Designing a minibinder against a Dyella universal stress protein

This site on a nucleotide-binding universal stress protein (UspA family) from Dyella poses a mixed chemical problem. A strand offers backbone groups that need hydrogen-bond partners, while beside it lies a leucine-rich surface bordered by polar side chains. A binder has to accommodate both.

Target sequence: MFKRIMIPTDGSALSEKAIALGVELAASLKASVCGFYAAPTFHMVSSVIDVIEATPADYVKEAIQRVERYLEAINAACRQAGVACECAHEFNDHPYQAIVRVAAEQRCDLVVMASHGRHGVSRLLLGSETAKVLLESSVPVLVCH

Starting binder sequence: EIILAYNGKIYARLDDSGRVYFEEPEYYPEHKEELRRMKEKGKSYIELIKFMLEFAEKVKEDR

Computed backbone of the complex, before any changes:
């Protein structure tokens, strides 16, 4: 039975479609949603500057605002649909690893996520992170094109 | 298009016209007839996806 759905987002338009689909599905199944964003870690813009040990304040502020914005998209969709929602984020440069691990930790039994498609070339062309989630996930994955 | 995958395998797809494809349709002829009835009744895109998920659960249990 599907009772808890992981919906990862990266803020893209396609991930917004995955949110809409996953939330509507959760409402129909009477399942809860775990919203998730794997945010990129801080990258040194200048690797030749050894004295920069901290993330510039503006970069950190924008990163936090992005996490809040992306997770709020999921929270708002769930709120409108009457779906119970818990959101999480993690700083990780390998989103597929975070998605698979957090889905297991949160006892999700389904993942709903976005993919990439190419114009008229292949309907099975997946982004590298989505393809890795399909290979590593111990639960079913619904992929939105 | 919506793709259902499990254990690194694609099990089913739902295209933009509402047509469902199972990767191994010879195992599930009764699902084909049920899909036809669902389309005739105008079942929603979400109901088709739920049907695909029920299929995945049956395959998992039959192992």
């Amino acid at each position: 039975m599907f009772k808890r759905i992981m919906i990862p987002t990266d803020g893209s338009a396609l991930s917004e479609k995955a949110i809409a689909l996953g939330v509507e599905l959760a409402a129909s199944l009477k399942a809860s949603v775990c919203g998730f964003y794997a945010a990129p870690t801080f990258h040194m813009v200048s690797s030749v500057i050894d004295v920069i040990e901290a993330t510039p304040a503006d970069y950190v502020k924008e990163a936090i605002q992005r996490v809040e914005r992306y997770l709020e998209a999921i929270n708002a969709a769930c709120r409108q649909a009457g779906v119970a929602c818990e959101c999480a984020h993690e700083f990780n440069d390998h989103p597929y690893q975070a998605i698979v691990r957090v889905a297991a930790e949160q006892r999700c039994d389904l993942v709903v996520m976005a993919s990439h498609g190419r114009h008229g070339v292949s309907r099975l062309l997946l982004g590298s992170e989505t393809a890795k989630v399909l290979l590593e996930s111990s639960v079913p994955v619904l992929v939105c094109h | 298009e919506i793709i259902l995958a499990y254990n690194g395998k694609i099990y089913a797809r739902l295209d933009d016209s509402g047509r469902v494809y199972f990767e191994e349709p010879e195992y599930y002829p009764e699902h084909k007839e049920e899909l036809r009835r669902m389309k005739e009744k105008g079942k929603s895109y979400i109901e088709l996806i739920k049907f695909m998920l029920e299929f995945a659960e049956k395959v998992k249990e039959d192992r």

All structures and outcomes described here are computed predictions, with no measured affinities behind them.

In the starting model, the binder's first strand and its flanking loops pair with the target backbone: binder Glu1, Ile3, Ala5 and Gly8 form hydrogen bonds with target His145, Val143, Val141 and Leu134, respectively. The binder's second helix lays Ile46, Ile49, Lys50, Leu53 and Glu57 across a patch that includes target Phe2, Leu21, Leu25, Leu29, Leu110 and Leu142. Each trial is made from, and compared with, the best design so far, called the parent sequence.

Trial 1. What happens with I3S in the first strand, G8W in the following loop and I49F in the second helix?

Prediction: The variant ranks far worse and is dropped. In the parent sequence, Ile3 rests against target His145, Gly8 bonds to the backbone of target Leu134, and Ile49 fits among target Leu21, Leu25 and Leu142. The variant cannot be placed reliably, so its contacts are unknown. The two aromatic rings may crowd the interface, and serine offers less nonpolar surface, but these effects cannot be separated.

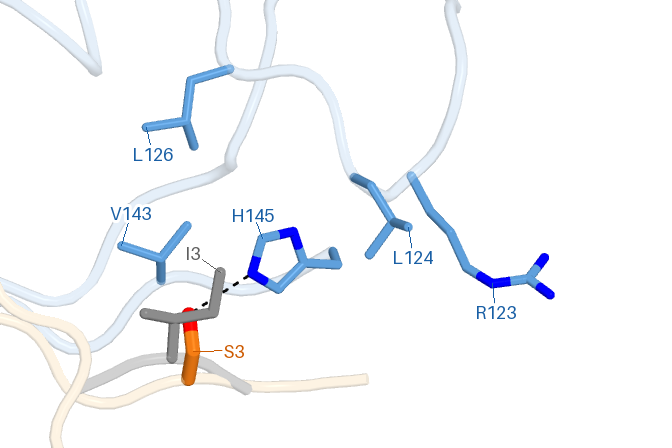
I3S is shown near target Leu126, Val143 and His145, with the old side chain gray, the new one orange and target residues blue. Here and below, any dashes link polar atoms that lie close in one sampled model; a bond that most other predictions lack is treated as absent in the text.

Trial 2. How does the loop substitution N7D fare alongside I46V, L53V and E57R in the second helix?

Prediction: It ranks far worse, so the parent sequence stays. Binder Asn7 only grazes the target, but Ile46 meets target Glu24 and Leu25, Leu53 reaches target Phe2, Leu25, Leu110 and Leu142, and Glu57 lies against that same Phe2. No dependable arrangement emerges for the variant. Shortening two nonpolar side chains plausibly loosens the helix's fit, although the charge changes could also contribute.

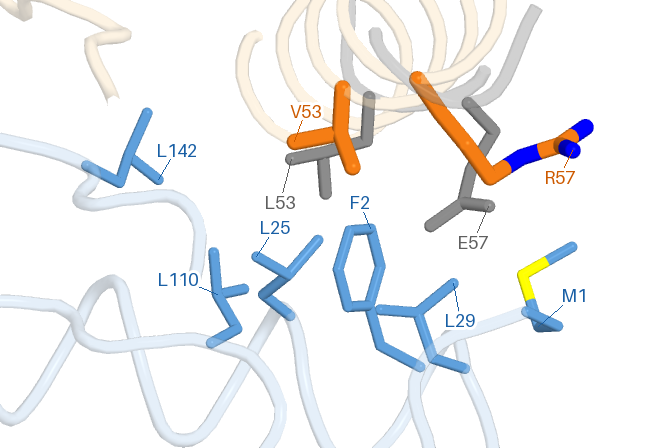
L53V and E57R appear with target Met1, Phe2, Leu25, Leu29, Leu110 and Leu142.

Trial 3. What follows from I46V, K50E and E57Q, all in the second helix?

Prediction: This combination ranks worse and is not kept. Val46 still touches target Glu24 but loses Leu25, and Gln57 only brushes target Met1 and Phe2, where glutamate rests on the ring. Glu50 preserves lysine's hydrogen bond to target Ser28 and contact with Leu29. Thinner packing is a reasonable explanation, though the charge reversal may matter too.

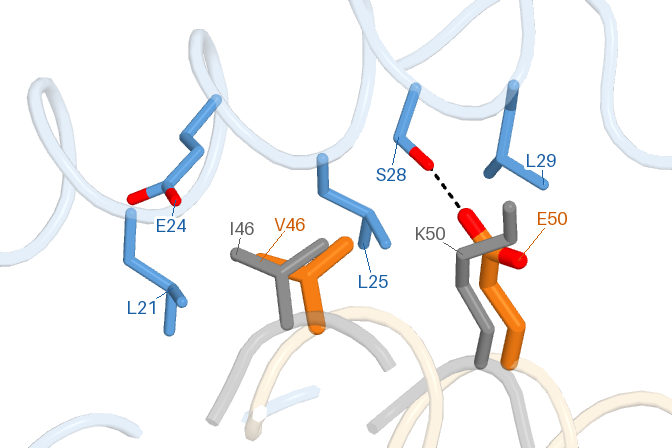
K50E and I46V are drawn beside target Glu24, Leu25, Ser28 and Leu29.

Trial 4. Where do the strand substitutions I3A, L4F and I10V, together with K50P, leave the design?

Prediction: They leave it ranked far worse, and none is retained. The parent sequence sets Ile3 against target His145, Leu4 against Leu142, and Lys50 against Ser28 and Leu29, while Ile10 makes no lasting contact. The variant has no trustworthy bound position. Proline lacks the backbone NH that a helix uses, making it a suspect, but the strand changes cannot be excluded.

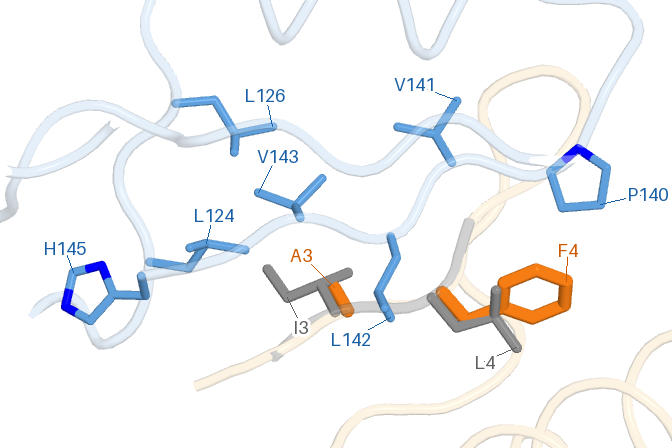
I3A and L4F are shown along target Pro140, Val141, Leu142, Val143 and His145.

Trial 5. What does L53P do on its own?

Prediction: This single substitution ranks far worse and is discarded. Leu53 sits in the second helix against target Phe2, Leu25, Leu110 and Leu142, and with proline no reliable complex is predicted. Proline probably both removes that packing and distorts the helix.

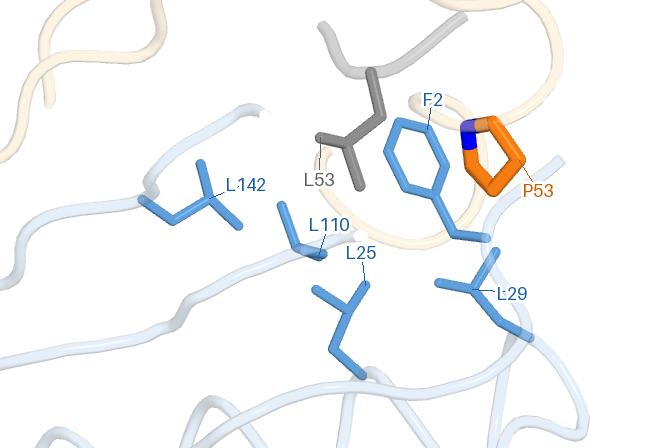
L53P, with the variant laid onto the earlier design's pose, is shown among target Phe2, Leu25, Leu29, Leu110 and Leu142.

Trial 6. How do N7I in the loop and I10K in the second strand compare with the parent sequence?

Prediction: The pair ranks worse, leaving the starting design in place. Asn7 lightly touches target Leu134 and Ser137, whereas Ile7 settles against Pro140. Binder position 10 has no persistent contact either way. The contacts do not explain the decline, which might arise within the binder's own fold.

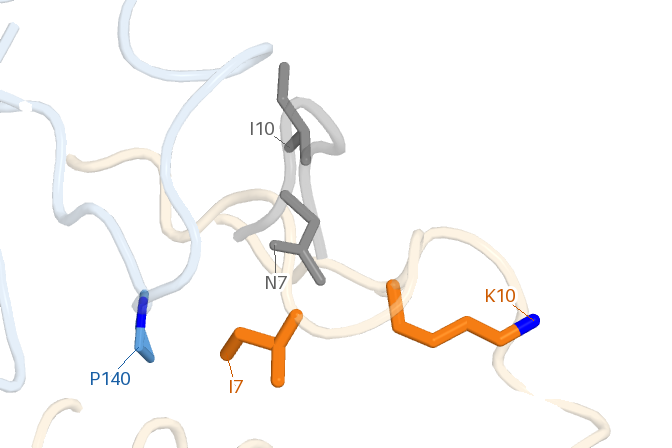
N7I and I10K are shown with target Pro140, the old binder laid onto the new pose.

Trial 7. What is the effect of I3L and Y6W in the first strand?

Prediction: The design ranks better and becomes the parent sequence. Leu3 keeps the backbone bond to target Val143, though it lacks isoleucine's His145 contact in this model. Trp6 covers target Ser138, Val139 and Pro140, as tyrosine does. Elsewhere, binder Asn7 gains backbone hydrogen bonds with target Leu134 and Ser137, and binder Lys60 bonds to the backbone of target Ser138. The pair may seat the binder more closely against this loop, but neither substitution can be credited alone.

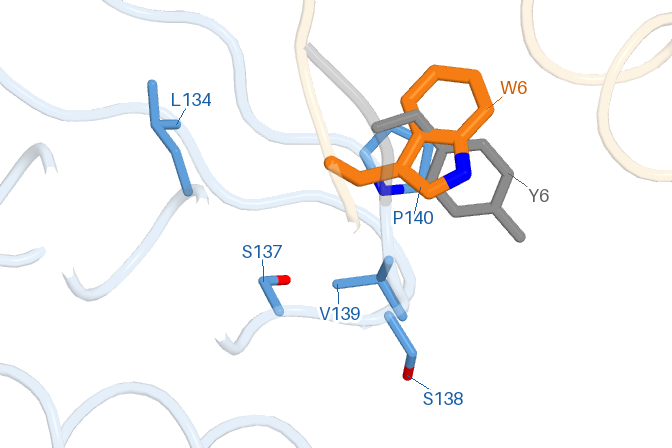
Y6W is drawn with target Leu134, Ser137, Ser138, Val139 and Pro140.

Trial 8. What comes of E33R in the first helix with Y45R and E57L in the second?

Prediction: Together they rank better, and all three are carried forward. Leu57 gives up the hydrogen bond that Glu57 makes to the target Met1 backbone in the parent sequence, but stays against target Phe2. A nonpolar side chain plausibly suits that ring better than a carboxylate does. Binder positions 33 and 45 hold no steady contact before or after, although their added positive charge could play a part.

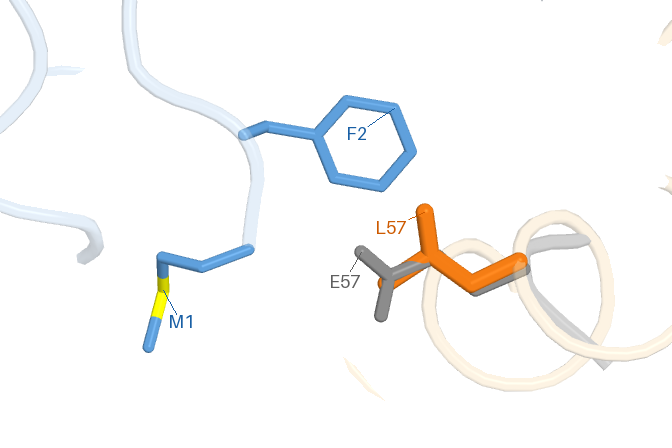
E57L appears beside target Met1 and Phe2.

Trial 9. How does the design respond to K50R in the second helix?

Prediction: Its rank is about the same, and the parent sequence keeps lysine. Arginine preserves the hydrogen bond to target Ser28 and the Leu29 contact, while also leaning on Ser28 and bonding to its backbone. Binder Trp6 loses its packing against target Ser138. An extra hydrogen bond need not bring a net gain, perhaps because water competes for such groups.

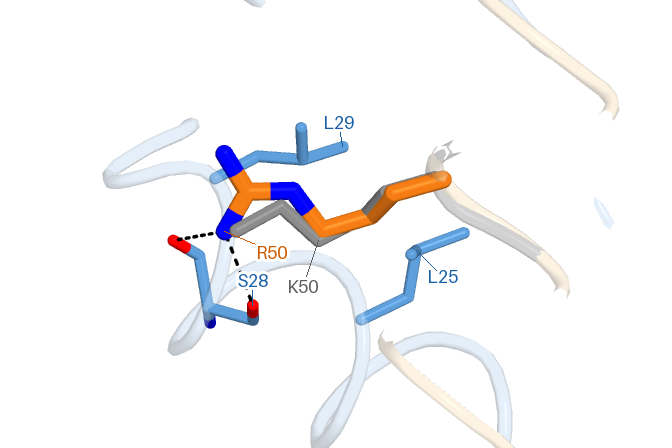
K50R is shown with target Leu25, Ser28 and Leu29.

Trial 10. What does H31F in the first helix do?

Prediction: It ranks better, so Phe31 joins the parent sequence. Neither histidine nor phenylalanine makes a lasting target contact, and the only interface change is that binder Leu4 loses touch with target Pro140. The contacts therefore do not explain the gain. An effect on the binder's internal packing is possible.

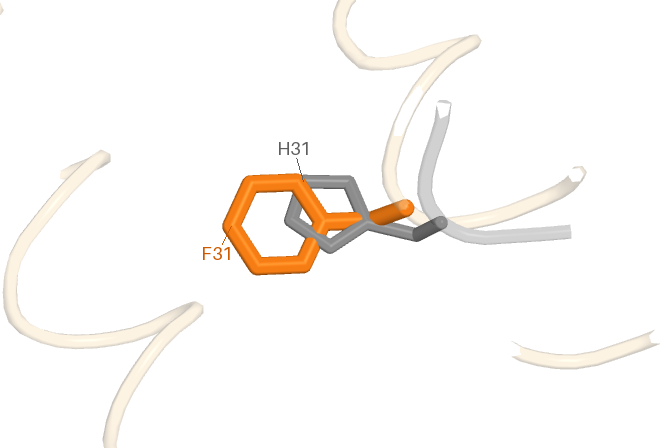
H31F is shown with no target residue close enough to be drawn.

Trial 11. Where does A56V, in the second helix, rank?

Prediction: It comes out roughly level with the parent sequence and is not adopted. Alanine only skims target Pro140, whereas the larger valine rests on it. Binder Trp6 trades packing against target Ser138 for a hydrogen bond to its backbone, and binder Asn7 loses its bonds to target Leu134 and Ser137. These gains and losses may cancel.

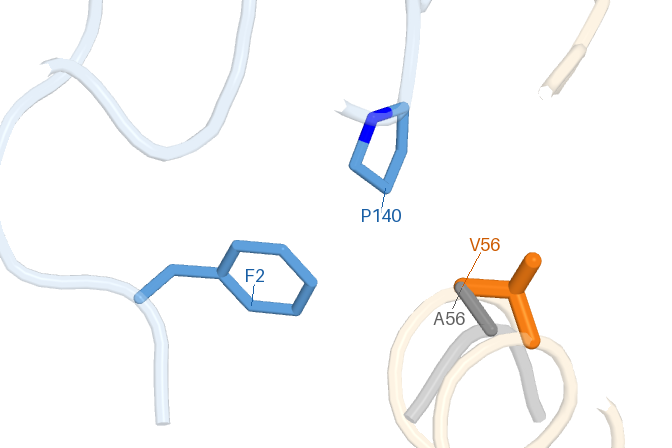
A56V is drawn with target Phe2 and Pro140.

Trial 12. What happens when the loop substitution P25V joins K50R, A56V and K60M in the second helix?

Prediction: The set ranks better and forms the new parent sequence. Arg50 and Val56 repeat their earlier contacts, and binder Trp6 and Asn7 change as in trial 11. Met60 loses lysine's bond to the target Ser138 backbone but stays on Pro140, whose nonpolar ring may suit it. Binder position 25 has no steady contact before or after. Since K50R and A56V each make little difference alone, the gain may come from P25V, K60M or the combination.

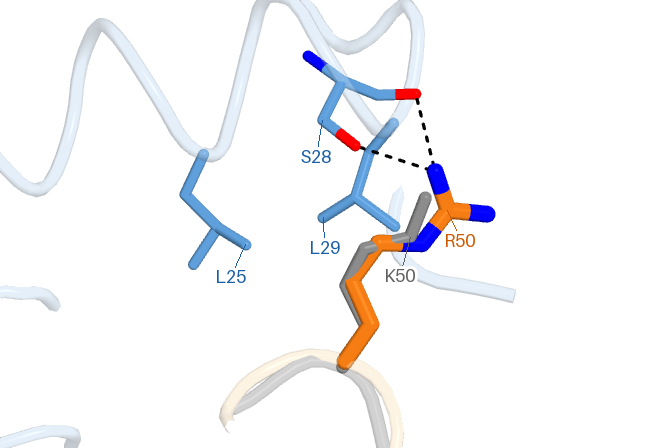
K50R appears next to target Leu25, Ser28 and Leu29.

Trial 13. How does E34R in the first helix fare with I49V, L57Q and K58E in the second?

Prediction: The result ranks worse and is set aside. Val49 keeps target Leu25 and Leu142 but no longer reaches Leu21, and Gln57 makes only glancing contact with target Met1 and Phe2, where leucine covers the ring. Binder Leu53 picks up target Leu142 as binder Ile2 loses it, and binder Leu3 loses the contact with target His145 that it has in the parent sequence. Binder positions 34 and 58 form no steady contacts. Reduced nonpolar coverage is a likely cause.

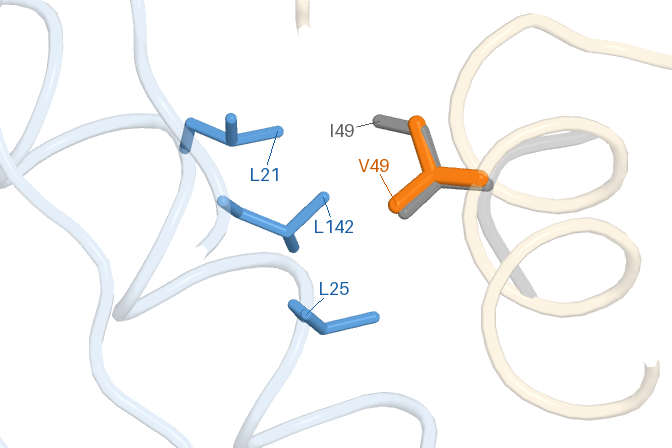
I49V is shown among target Leu21, Leu25 and Leu142.

Trial 14. What results from L4V in the first strand with I46L and L53Q in the second helix?

Prediction: This variant ranks far worse, and the parent sequence stands. Val4 still meets target Leu142, and Leu46 still meets Glu24 and Leu25. Gln53 keeps target Phe2 and Leu25 but exchanges Leu110 for Leu142, while the unchanged binder Ile49 loses target Leu21, Leu25 and Leu142. A polar amide in this oily patch may unseat the helix, though the trial does not isolate it.

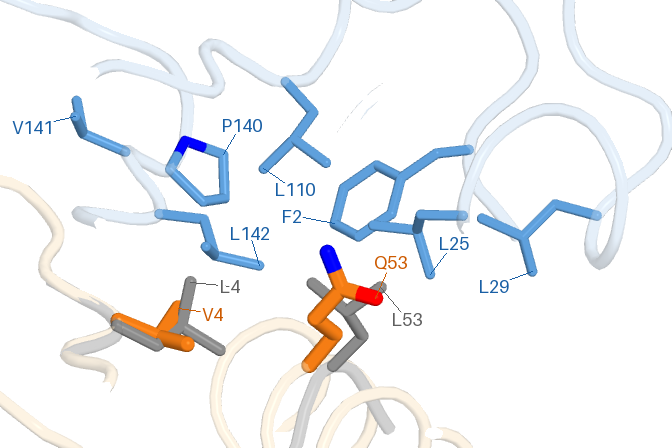
L53Q and L4V are drawn with target Phe2, Leu25, Leu110, Pro140 and Leu142.

Trial 15. How do L3F and L4I in the first strand affect the ranking?

Prediction: It hardly moves, and neither is kept. Phe3 retains the backbone bond to target Val143 and lies against Leu126, Leu134 and Val143 in place of His145. Ile4 touches target Leu142 as leucine does, while binder Ile49 loses that contact. Both strand positions appear to tolerate some variety among large nonpolar side chains.

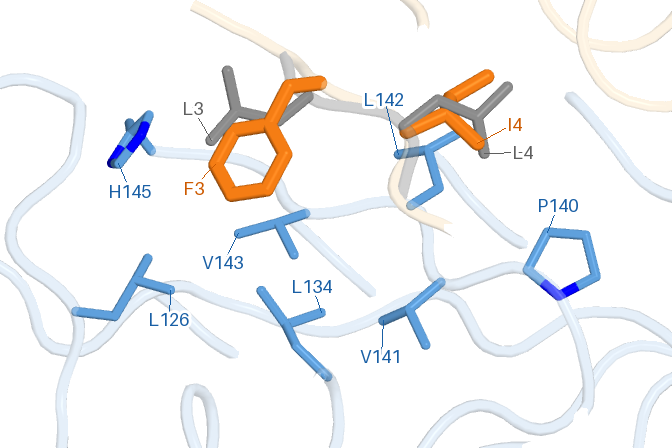
L3F and L4I appear with target Leu126, Leu134, Leu142, Val143 and His145.

Trial 16. What does R50Q do in the second helix?

Prediction: The two designs rank about equally, so arginine stays. Gln50 keeps the hydrogen bond to target Ser28 and the Leu29 contact, giving up arginine's packing on Ser28 and its bond to that residue's backbone. Positive charge seems dispensable here.

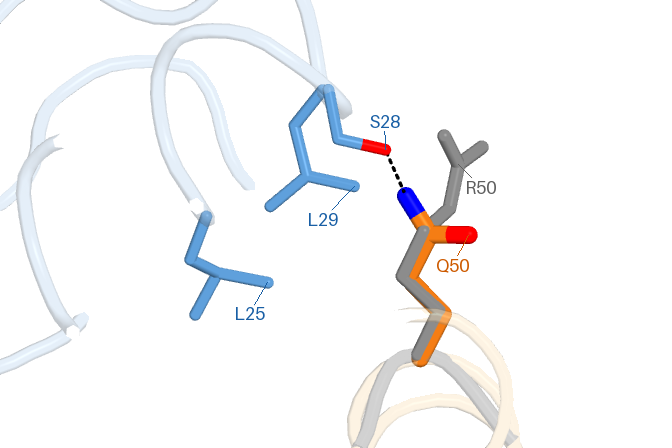
R50Q is shown beside target Leu25, Ser28 and Leu29.

The best design overall comes from trial 12 and carries I3L, Y6W, P25V, H31F, E33R, Y45R, K50R, A56V, E57L and K60M. It ranks far better than the start, and its interface is predicted with confidence. In this model binder Arg45 also forms a salt bridge with target Glu24.

Final binder sequence: EILLAWNGKIYARLDDSGRVYFEEVEYYPEFKRELRRMKEKGKSRIELIRFMLEFVLKVMEDR

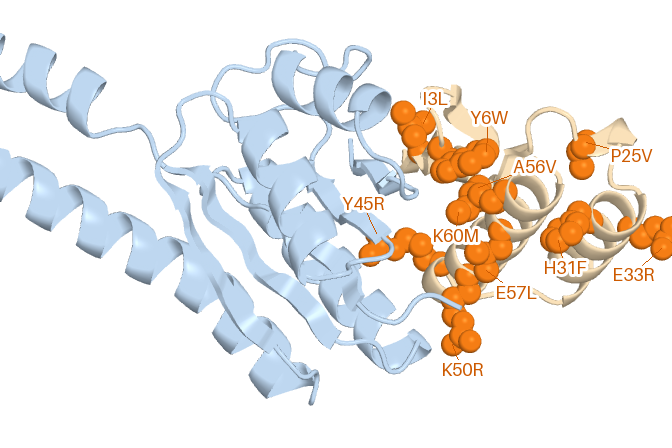
The whole final complex is shown with the target pale blue, the binder pale orange and side chains that differ from the start as orange spheres.

The predictions favor a binder that pairs its backbone with target Val141, Val143 and His145, carries large nonpolar side chains at positions 2 to 4, and places an aromatic residue at position 6 over target Val139 and Pro140. On the helix, they favor Ile46, Ile49 and Leu53 across the target's leucine patch, Leu57 against target Phe2 and, less certainly, Val56 and Met60 around target Pro140. Binder position 50 accepts lysine, arginine or glutamine as a hydrogen-bond partner for target Ser28, and Phe31 helps without any steady contact.

The clearest thing to avoid is proline at binder position 53. On the evidence of combined substitutions only, the predictions also disfavor shorter or polar side chains over the leucine patch, polar residues at 57, small residues at 3, proline at 50, and bulky rings at 8 and 49.